The target is an SMI1/KNR4 family protein from Pasteurellaceae.

Target sequence: MQTKFNLYPKEQLPKNFKFPQSYIDLSSNMEKINELEYFPWWFEDPDYENSEIEDSVYLYSKAIEKLTGVADLISFARDGDWAACFKLTDYSGNPRVYVHDLGNEANKYECKDFDEWLAEEIKRAKEH

Starting binder: HIMTRREIRKESRKIIKRFFEEGKEEEFLESVLVVGRIIKPANNPKKLEEATEQLKEYIKKIQ

This is the structural model for those sequences.
């Protein structure tokens, strides 16, 4: 069970991009997710100590752009073909969430922010 | 050998980076999709054997 995760290194992110505080908080303690009987999303977990992983922001953004037609996305969680993403050009400190089916570009939706996405996914997980 | 979640993710990221560096665009894009499908069962510790087998099979296929 994933109990915590690393954030993407700041060196790979635009200077003014900031993760929402609730995402940062979750990254250090996933208890509210792990207490659920079922939660299908796997949060991205880069390895700061391995240079091979330090390229993941650029590589994933390129792949997602090719698969969806939308630039500057970085996934923060995956569920099979689905990716929940922040947009790297959103400097609000509480970026909008873009959810894409990487296997079918027509399947997509948005959430206002990370808190809305997480609340909806927890609700779905409880109803499963 | 049953891999841990971290091992599966680490090996999967090596594959994605390899195809990108080799300029193999179709394989690169496919690897991102395949890795997502492999790591989904690894989210459950009881399914780590299944994820390990899927990753081993994929590695053999792409040699």
């Amino acid at each position: 069970m994933q109990t915590k995760f690393n954030l993407y290194p700041k060196e790979q992110l635009p200077k003014n991009f900031k993760f929402p505080q609730s995402y940062i908080d979750l990254s250090s303690n996933m208890e509210k997710i792990n207490e659920l009987e079922y939660f299908p999303w796997w949060f991205e977990d880069p390895d700061y100590e391995n240079s091979e992983i330090e390229d993941s922001v650029y590589l994933y953004s390129k792949a997602i752009e090719k698969l969806t037609g939308v630039a500057d996305l970085i996934s923060f969680a995956r569920d099979g073909d689905w990716a929940a993403c922040f947009k790297l050009t959103d400097y609000s400190g509480n970026p909008r969430v873009y959810v894409h089916d990487l296997g079918n570009e027509a399947n997509k939706y948005e959430c206002k922010d990370f808190d809305e996405w997480l609340a909806e996914e927890i609700k779905r997980a409880k109803e499963h | 050998h049953i891999m841990t979640r971290r091992e599966i993710r680490k090996e999967s990221r090596k594959i994605i980076k390899r195809f990108f560096e080799e300029g193999k665009e179709e394989e690169f894009l496919e690897s991102v999709l395949v890795v997502g499908r492999i790591i989904k069962p690894a989210n459950n510790p009881k399914k780590l054997e299944e994820a390990t087998e899927q990753l081993k099979e994929y590695i053999k296929k792409i040699q």

All structures and binding effects described here are model predictions rather than experimental findings.

## Variant 1: R5L, V35L, P41I, Q63N

Of the binder residues replaced, only Arg5 steadily touches the target, at Met1 and Gln2. The predicted outcome is no real change in binding, so the starting binder remains the current lead. None of the new side chains makes steady contact, and the binder shifts, trading contacts elsewhere in a way that may balance out.

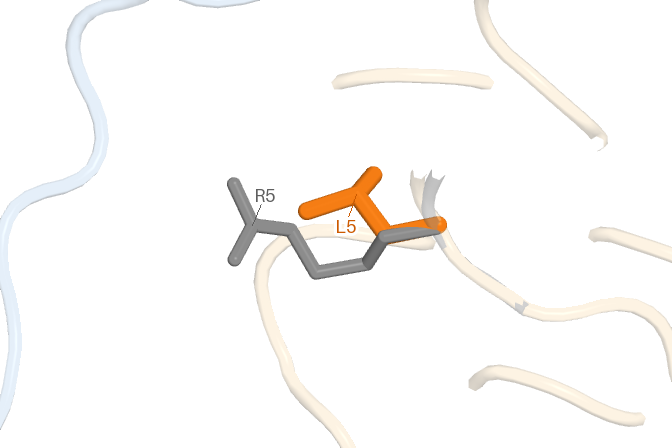
R5L, with the old binder laid onto the new pose: the old side chain is gray, the new one orange, and target residues, otherwise blue, are too distant to appear. Here and below, any dashes link polar atoms that lie close in one sampled model; the description keeps to bonds found in a majority of the models.

## Variant 2: R5V

Binder Arg5, in helix 1 against target Met1 and Gln2, now changes alone. We would expect stronger binding, and R5V becomes the current lead. Val5 rests on target Trp42, suggesting that a compact hydrophobic contact with this ring is worth more than contacts with the target's N-terminus.

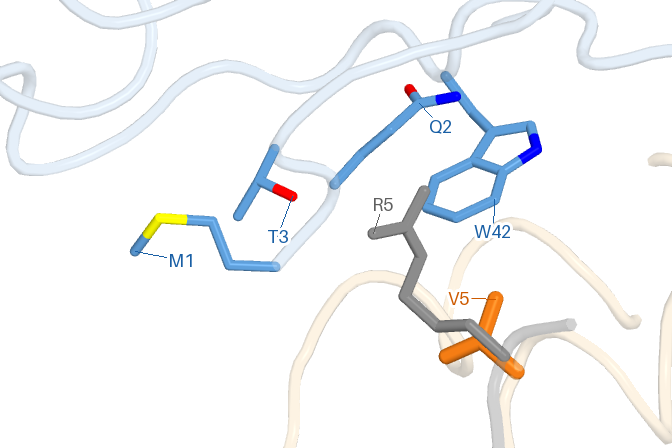
R5V beside target Met1, Gln2 and Trp42.

## Variant 3: R6A, I16L, R37E

Binder Arg6 and Arg37 form salt bridges with target Glu49 and Asp81, respectively, while Ile16 touches target Tyr60. As a result of these substitutions, much predicted affinity is lost. Ala6 meets target Tyr48, Leu16 only grazes Tyr60, and Glu37 puts negative charge beside Asp81. That repulsion is a plausible cause, although it is not tested alone.

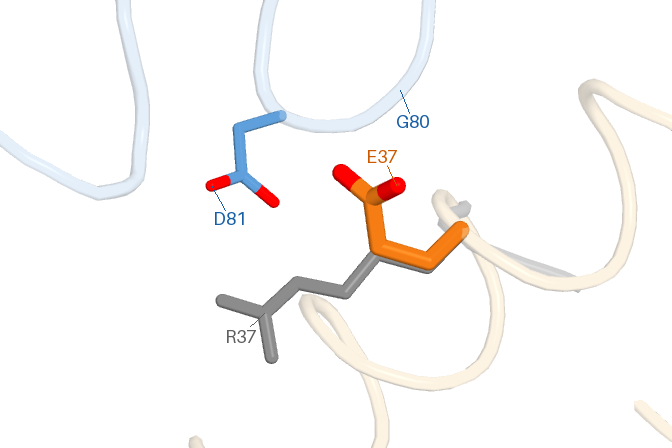
R37E beside target Gly80 and Asp81.

## Variant 4: K40Y

Binder Lys40, in helix 2, pairs with target Asp79 and lies against Gly80. With K40Y, the binder is expected to bind less strongly. Tyr40 merely brushes target Pro40, and its neutral ring probably cannot compensate for the lost salt bridge.

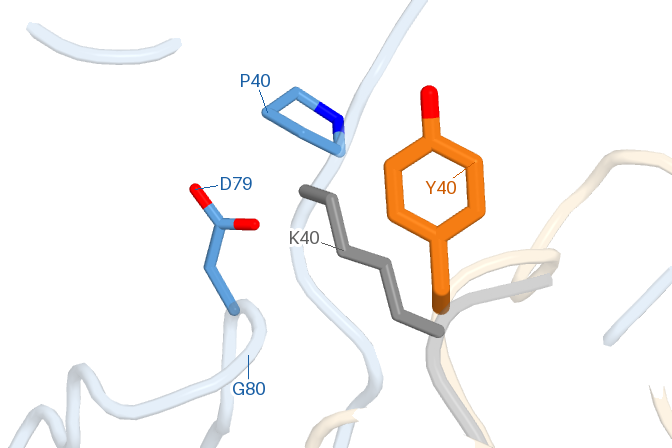
K40Y beside target Pro40, Asp79 and Gly80.

## Variant 5: F20Y, G36D, I39L, N43F

Binder Phe20 contacts target Tyr58 and Leu59, Gly36 skims target Arg78 and Gly80, and Ile39 and Asn43 touch target Trp42. Against the current lead, this variant likely loses heavily on binding. No reliable bound arrangement emerges, so contacts cannot explain the loss, though Asp36 may crowd an already acidic part of the target.

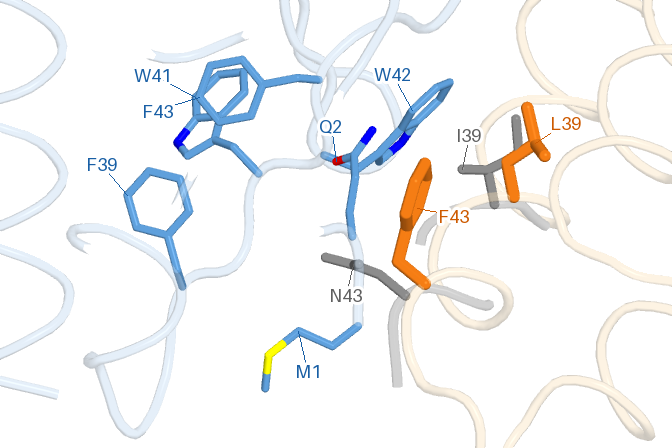
N43F and I39L near target Phe39, Trp41 and Trp42.

## Variant 6: V5R, R6K, P41I, K56N

Binder Val5 touches target Trp42 and Arg6 pairs with target Glu49, whereas Pro41 and Lys56 have no steady partners. The computed outcome is a loss of binding. In a shifted pose, Arg5 hydrogen-bonds to the backbone of target Pro40, and Lys6 pairs with target Asp47. Undoing R5V probably contributes, given its predicted benefit alone.

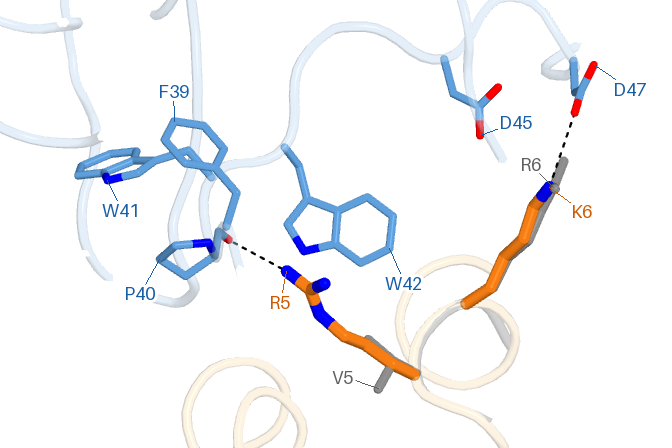
V5R and R6K near target Pro40, Trp42 and Asp47, with the old binder laid onto the new pose.

## Variant 7: R9F, R13K, K17E, P45E

Along binder helix 1, Arg9 contacts target Trp42 and Asp45, Arg13 target Asp45 and Pro46, and Lys17 target Glu52. The binder's loop residue Pro45 grazes target Met1. We would expect binding on par with the current lead, which is retained. Phe9 lies across target Trp42 and Glu44 to Pro46, while Glu17 hydrogen-bonds to target Ser51. These contacts may offset the sparse ones left to Lys13.

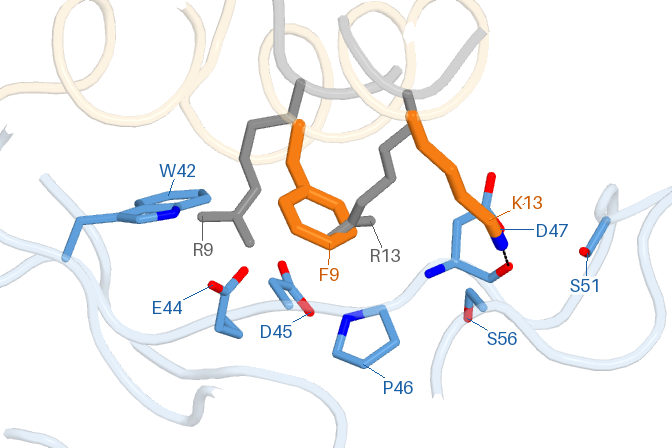
R9F and R13K near target Trp42, Asp45, Pro46 and Asp47.

## Variant 8: R9E, K10H, R37M, K40L

Binder Arg9 touches target Trp42 and Asp45, Lys10 brushes target Asn50, and Arg37 and Lys40 pair with target Asp81 and Asp79. As a result of the substitutions, modelled affinity falls sharply. The binder cannot be placed with confidence, plausibly because it sheds so much positive charge opposite acidic loops.

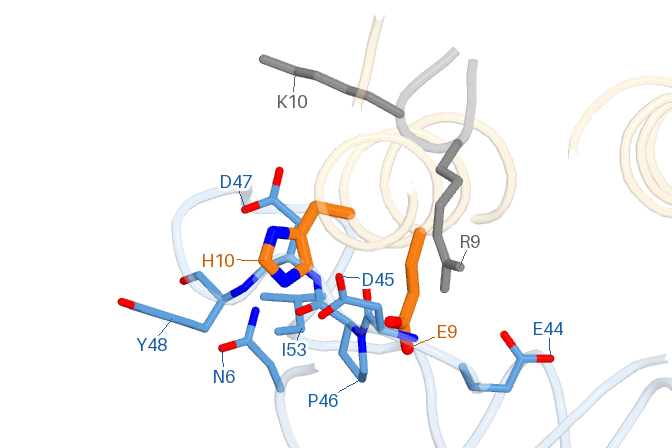
R9E and K10H near target Glu44, Asp45 and Asp47, with the variant laid onto the earlier pose.

## Variant 9: N43E

Binder Asn43, late in helix 2, sits against target Trp42. With N43E, the binder is predicted to bind about as strongly, and the current lead stands. Glu43 keeps the Trp42 contact, suggesting that this position accepts different polar side chains.

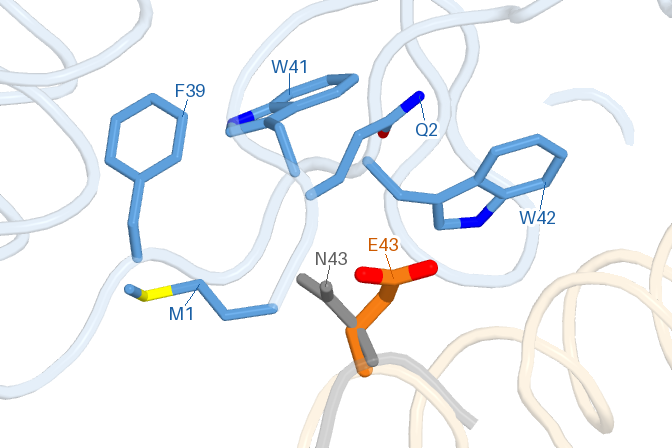
N43E near target Phe39, Trp41 and Trp42.

## Variant 10: E25Q, L33Y, G36T

In binder helix 2, Glu25 pairs with target Lys66, Leu33 touches target Asp81 and Leu102, and Gly36 skims target Arg78 and Gly80. Against the current lead, this variant likely loses on binding by a wide margin. No dependable complex is available to show why. The lost charge pair or added bulk could be responsible, and variant 5 also enlarges Gly36, with a similar result.

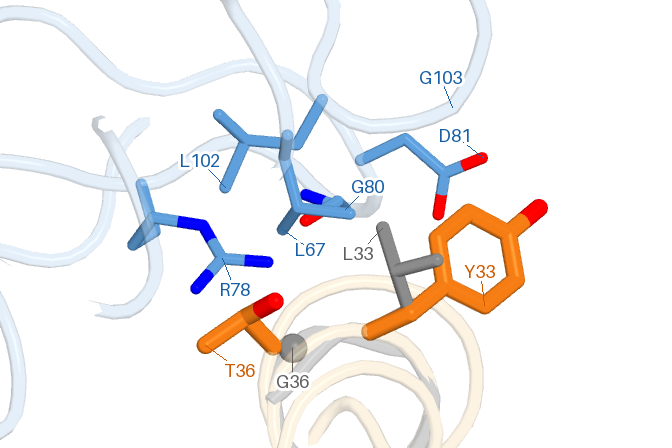
L33Y and G36T near target Arg78, Gly80, Asp81 and Leu102, with the variant laid onto the earlier pose.

## Variant 11: R6K, F28W, P41I, N43Q

Binder Arg6 pairs with target Glu49, Phe28 touches target Leu59 and Ala63, Asn43 meets target Trp42, and Pro41 has no steady partner. The predicted outcome is a large gain in binding, and all four substitutions enter the current lead. Trp28 extends along the target helix to reach Lys62 and Lys66 as well, while Gln43 adds hydrogen bonds to the backbone of target Phe39 and Pro40. Binder Lys6 and Ile41 make no lasting contact, so the broader ring and longer amide are the likeliest contributors, although neither is isolated.

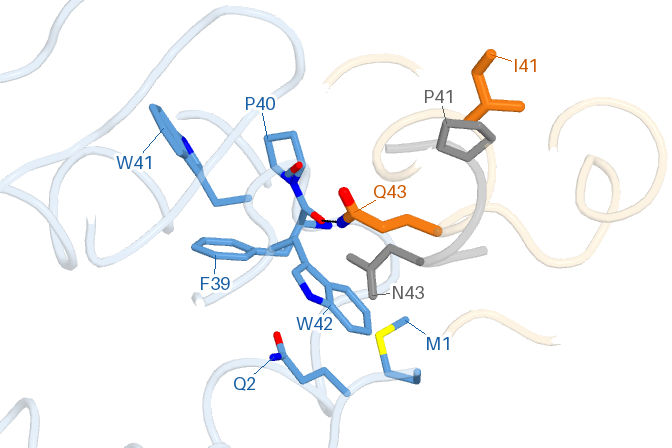
N43Q and P41I near target Phe39, Pro40 and Trp42.

## Variant 12: L29F

Binder Leu29 lies against Ala63, Lys66 and Leu67 on the same target helix. For L29F, we would expect much weaker binding. Phe29 loses Leu67, and binder Glu25 loses its salt bridge to Lys66, suggesting that the rigid ring fits poorly and disturbs its neighbours.

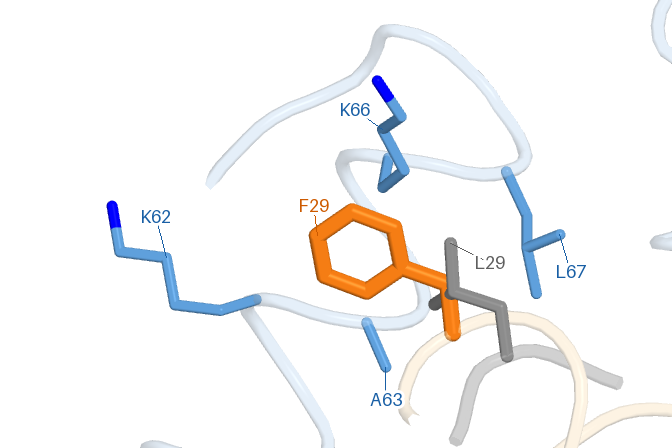
L29F beside target Ala63, Lys66 and Leu67.

## Variant 13: K17N, F20K, V32I, Q43N

Binder Lys17 touches target Glu52, and Phe20 covers target Tyr58 and Leu59. The binder's Val32 backbone hydrogen-bonds to target Arg78, and its Gln43 to target Phe39 and Pro40. As a result of these changes, a great deal of computed affinity is lost. The binder shifts, with Ile32 meeting target Tyr60, Asn43 bonding to target Pro40 and Asp79, and Asn17 scarcely reaching Glu52. Lys20 finds no steady partner, so losing that aromatic contact may matter.

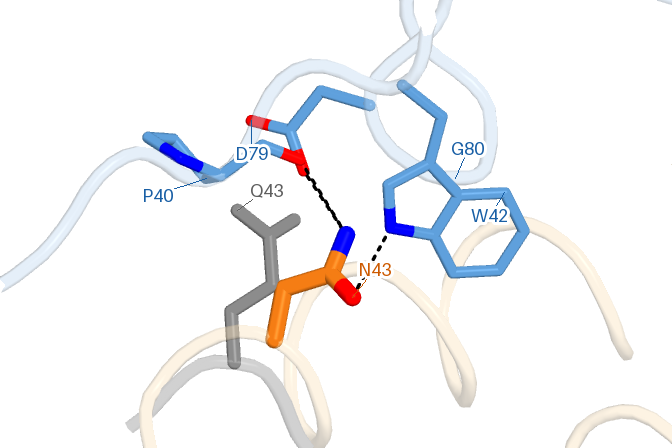
Q43N near target Pro40, Trp42 and Asp79, with the old binder laid onto the new pose.

## Variant 14: V5R, W28F, V35L

Binder Val5 touches target Trp42, Trp28 spans target Leu59, Lys62, Ala63 and Lys66, and Val35 has no steady contact. So edited, the binder is expected to bind less strongly. Arg5 touches target Met1 and Trp42, Leu35 remains unengaged, and Phe28 no longer reaches either lysine. Both reversions may contribute.

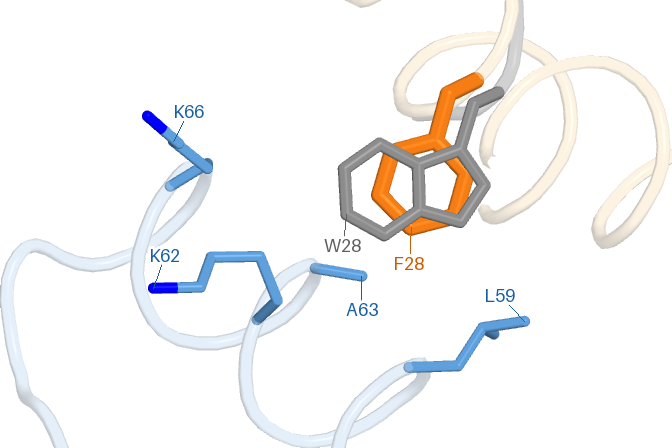
W28F beside target Leu59, Lys62, Ala63 and Lys66.

## Variant 15: E21S, W28Q, L33K

Binder Glu21 has no steady partner, Trp28 covers the target helix around Ala63, and Leu33 meets target Asp81 and Leu102. Against the current lead, the variant likely loses substantially on binding. Lys33 retains only Leu102, while Ser21 and Gln28 make no lasting contact. Replacing hydrophobic packing with polar side chains is the probable cost.

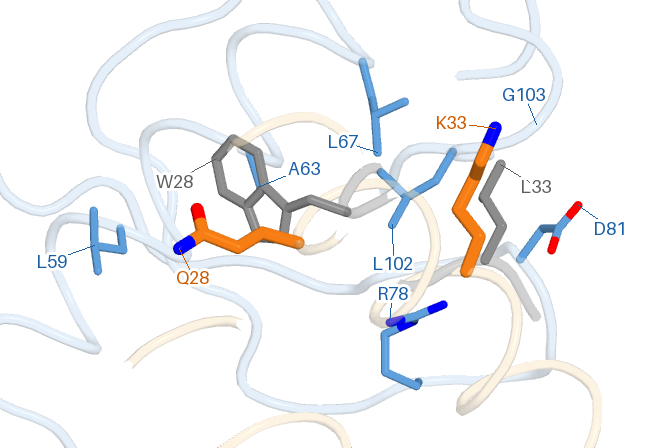
L33K and W28Q near target Leu59, Ala63, Asp81 and Leu102.

## Variant 16: R13K, F19L, V35G

Binder Arg13 rests on target Pro46 and Asp47, while Phe19 and Val35 lack steady target contacts. The modelled outcome is a gain in binding, making this variant the current lead. Lys13 hydrogen-bonds to the backbone of target Asp45, but binder Gln43 loses its bond to target Pro40, and Leu19 and Gly35 stay unengaged. The contacts do not clearly explain the gain.

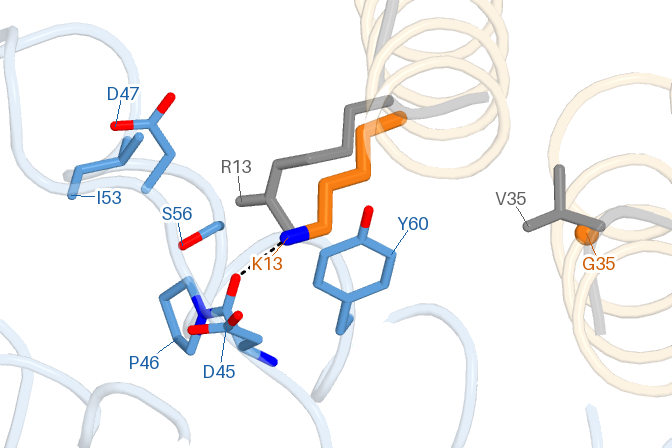
R13K and V35G with target Asp45, Pro46, Asp47 and Tyr60.

## Variant 17: W28I

Binder Trp28, lying across target Leu59, Lys62, Ala63 and Lys66, changes alone. We would expect binding far weaker than the current lead's. Ile28 only grazes Ala63, and binder Ile16, Lys17 and Phe20 lose contacts with target Tyr60, Leu59 and Tyr58, respectively. The large ring thus appears both to cover the target helix and to help seat binder helix 1.

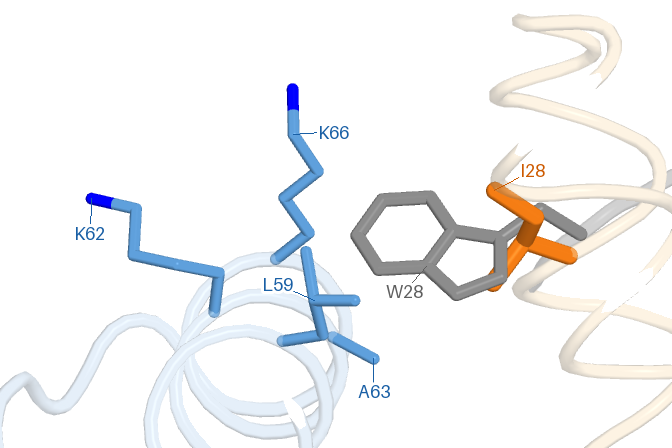
W28I beside target Leu59, Lys62, Ala63 and Lys66.

## What the target wants from a binder

The best design is variant 16, which carries R5V, R6K, R13K, F19L, F28W, V35G, P41I and N43Q and is predicted to bind far better than the starting binder.

Final binder: HIMTVKEIRKESKKIIKRLFEEGKEEEWLESVLVGGRIIKIAQNPKKLEEATEQLKEYIKKIQ

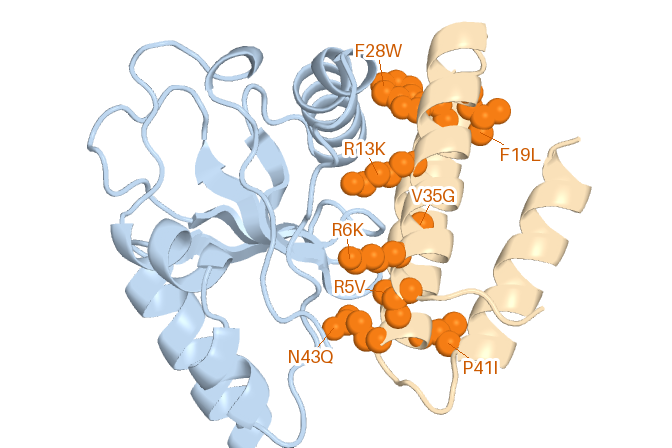
The final complex, with the target pale blue, the binder pale orange and side chains that differ from the start as orange spheres.

The predictions favor a hydrophobic binder face against the target helix from Tyr58 to Leu67. Single substitutions support a large aromatic at binder position 28, with tryptophan in the best design, and leucine at 29. Binder Ile16 and Phe20 extend this face, and Leu33 reaches target Leu102, although their evidence comes from combined changes. Around target Trp42, the favored binder offers a compact Val5, an aliphatic Ile39 and a polar residue at 43, where glutamine can reach the target backbone.

The predictions also favor complementary charge: binder Lys40 and Arg37 opposite target Asp79 and Asp81, and binder Glu25 opposite target Lys66. Binder Arg9 and Lys13 meet the target's acidic loop at Glu44 and Asp45, a region that seems more tolerant. The clearest changes to avoid in the binder are isoleucine at 28, phenylalanine at 29 and tyrosine at 40. Less certainly, the predictions disfavor an acid at 37, lysine at 20 or 33, and added bulk at Gly36.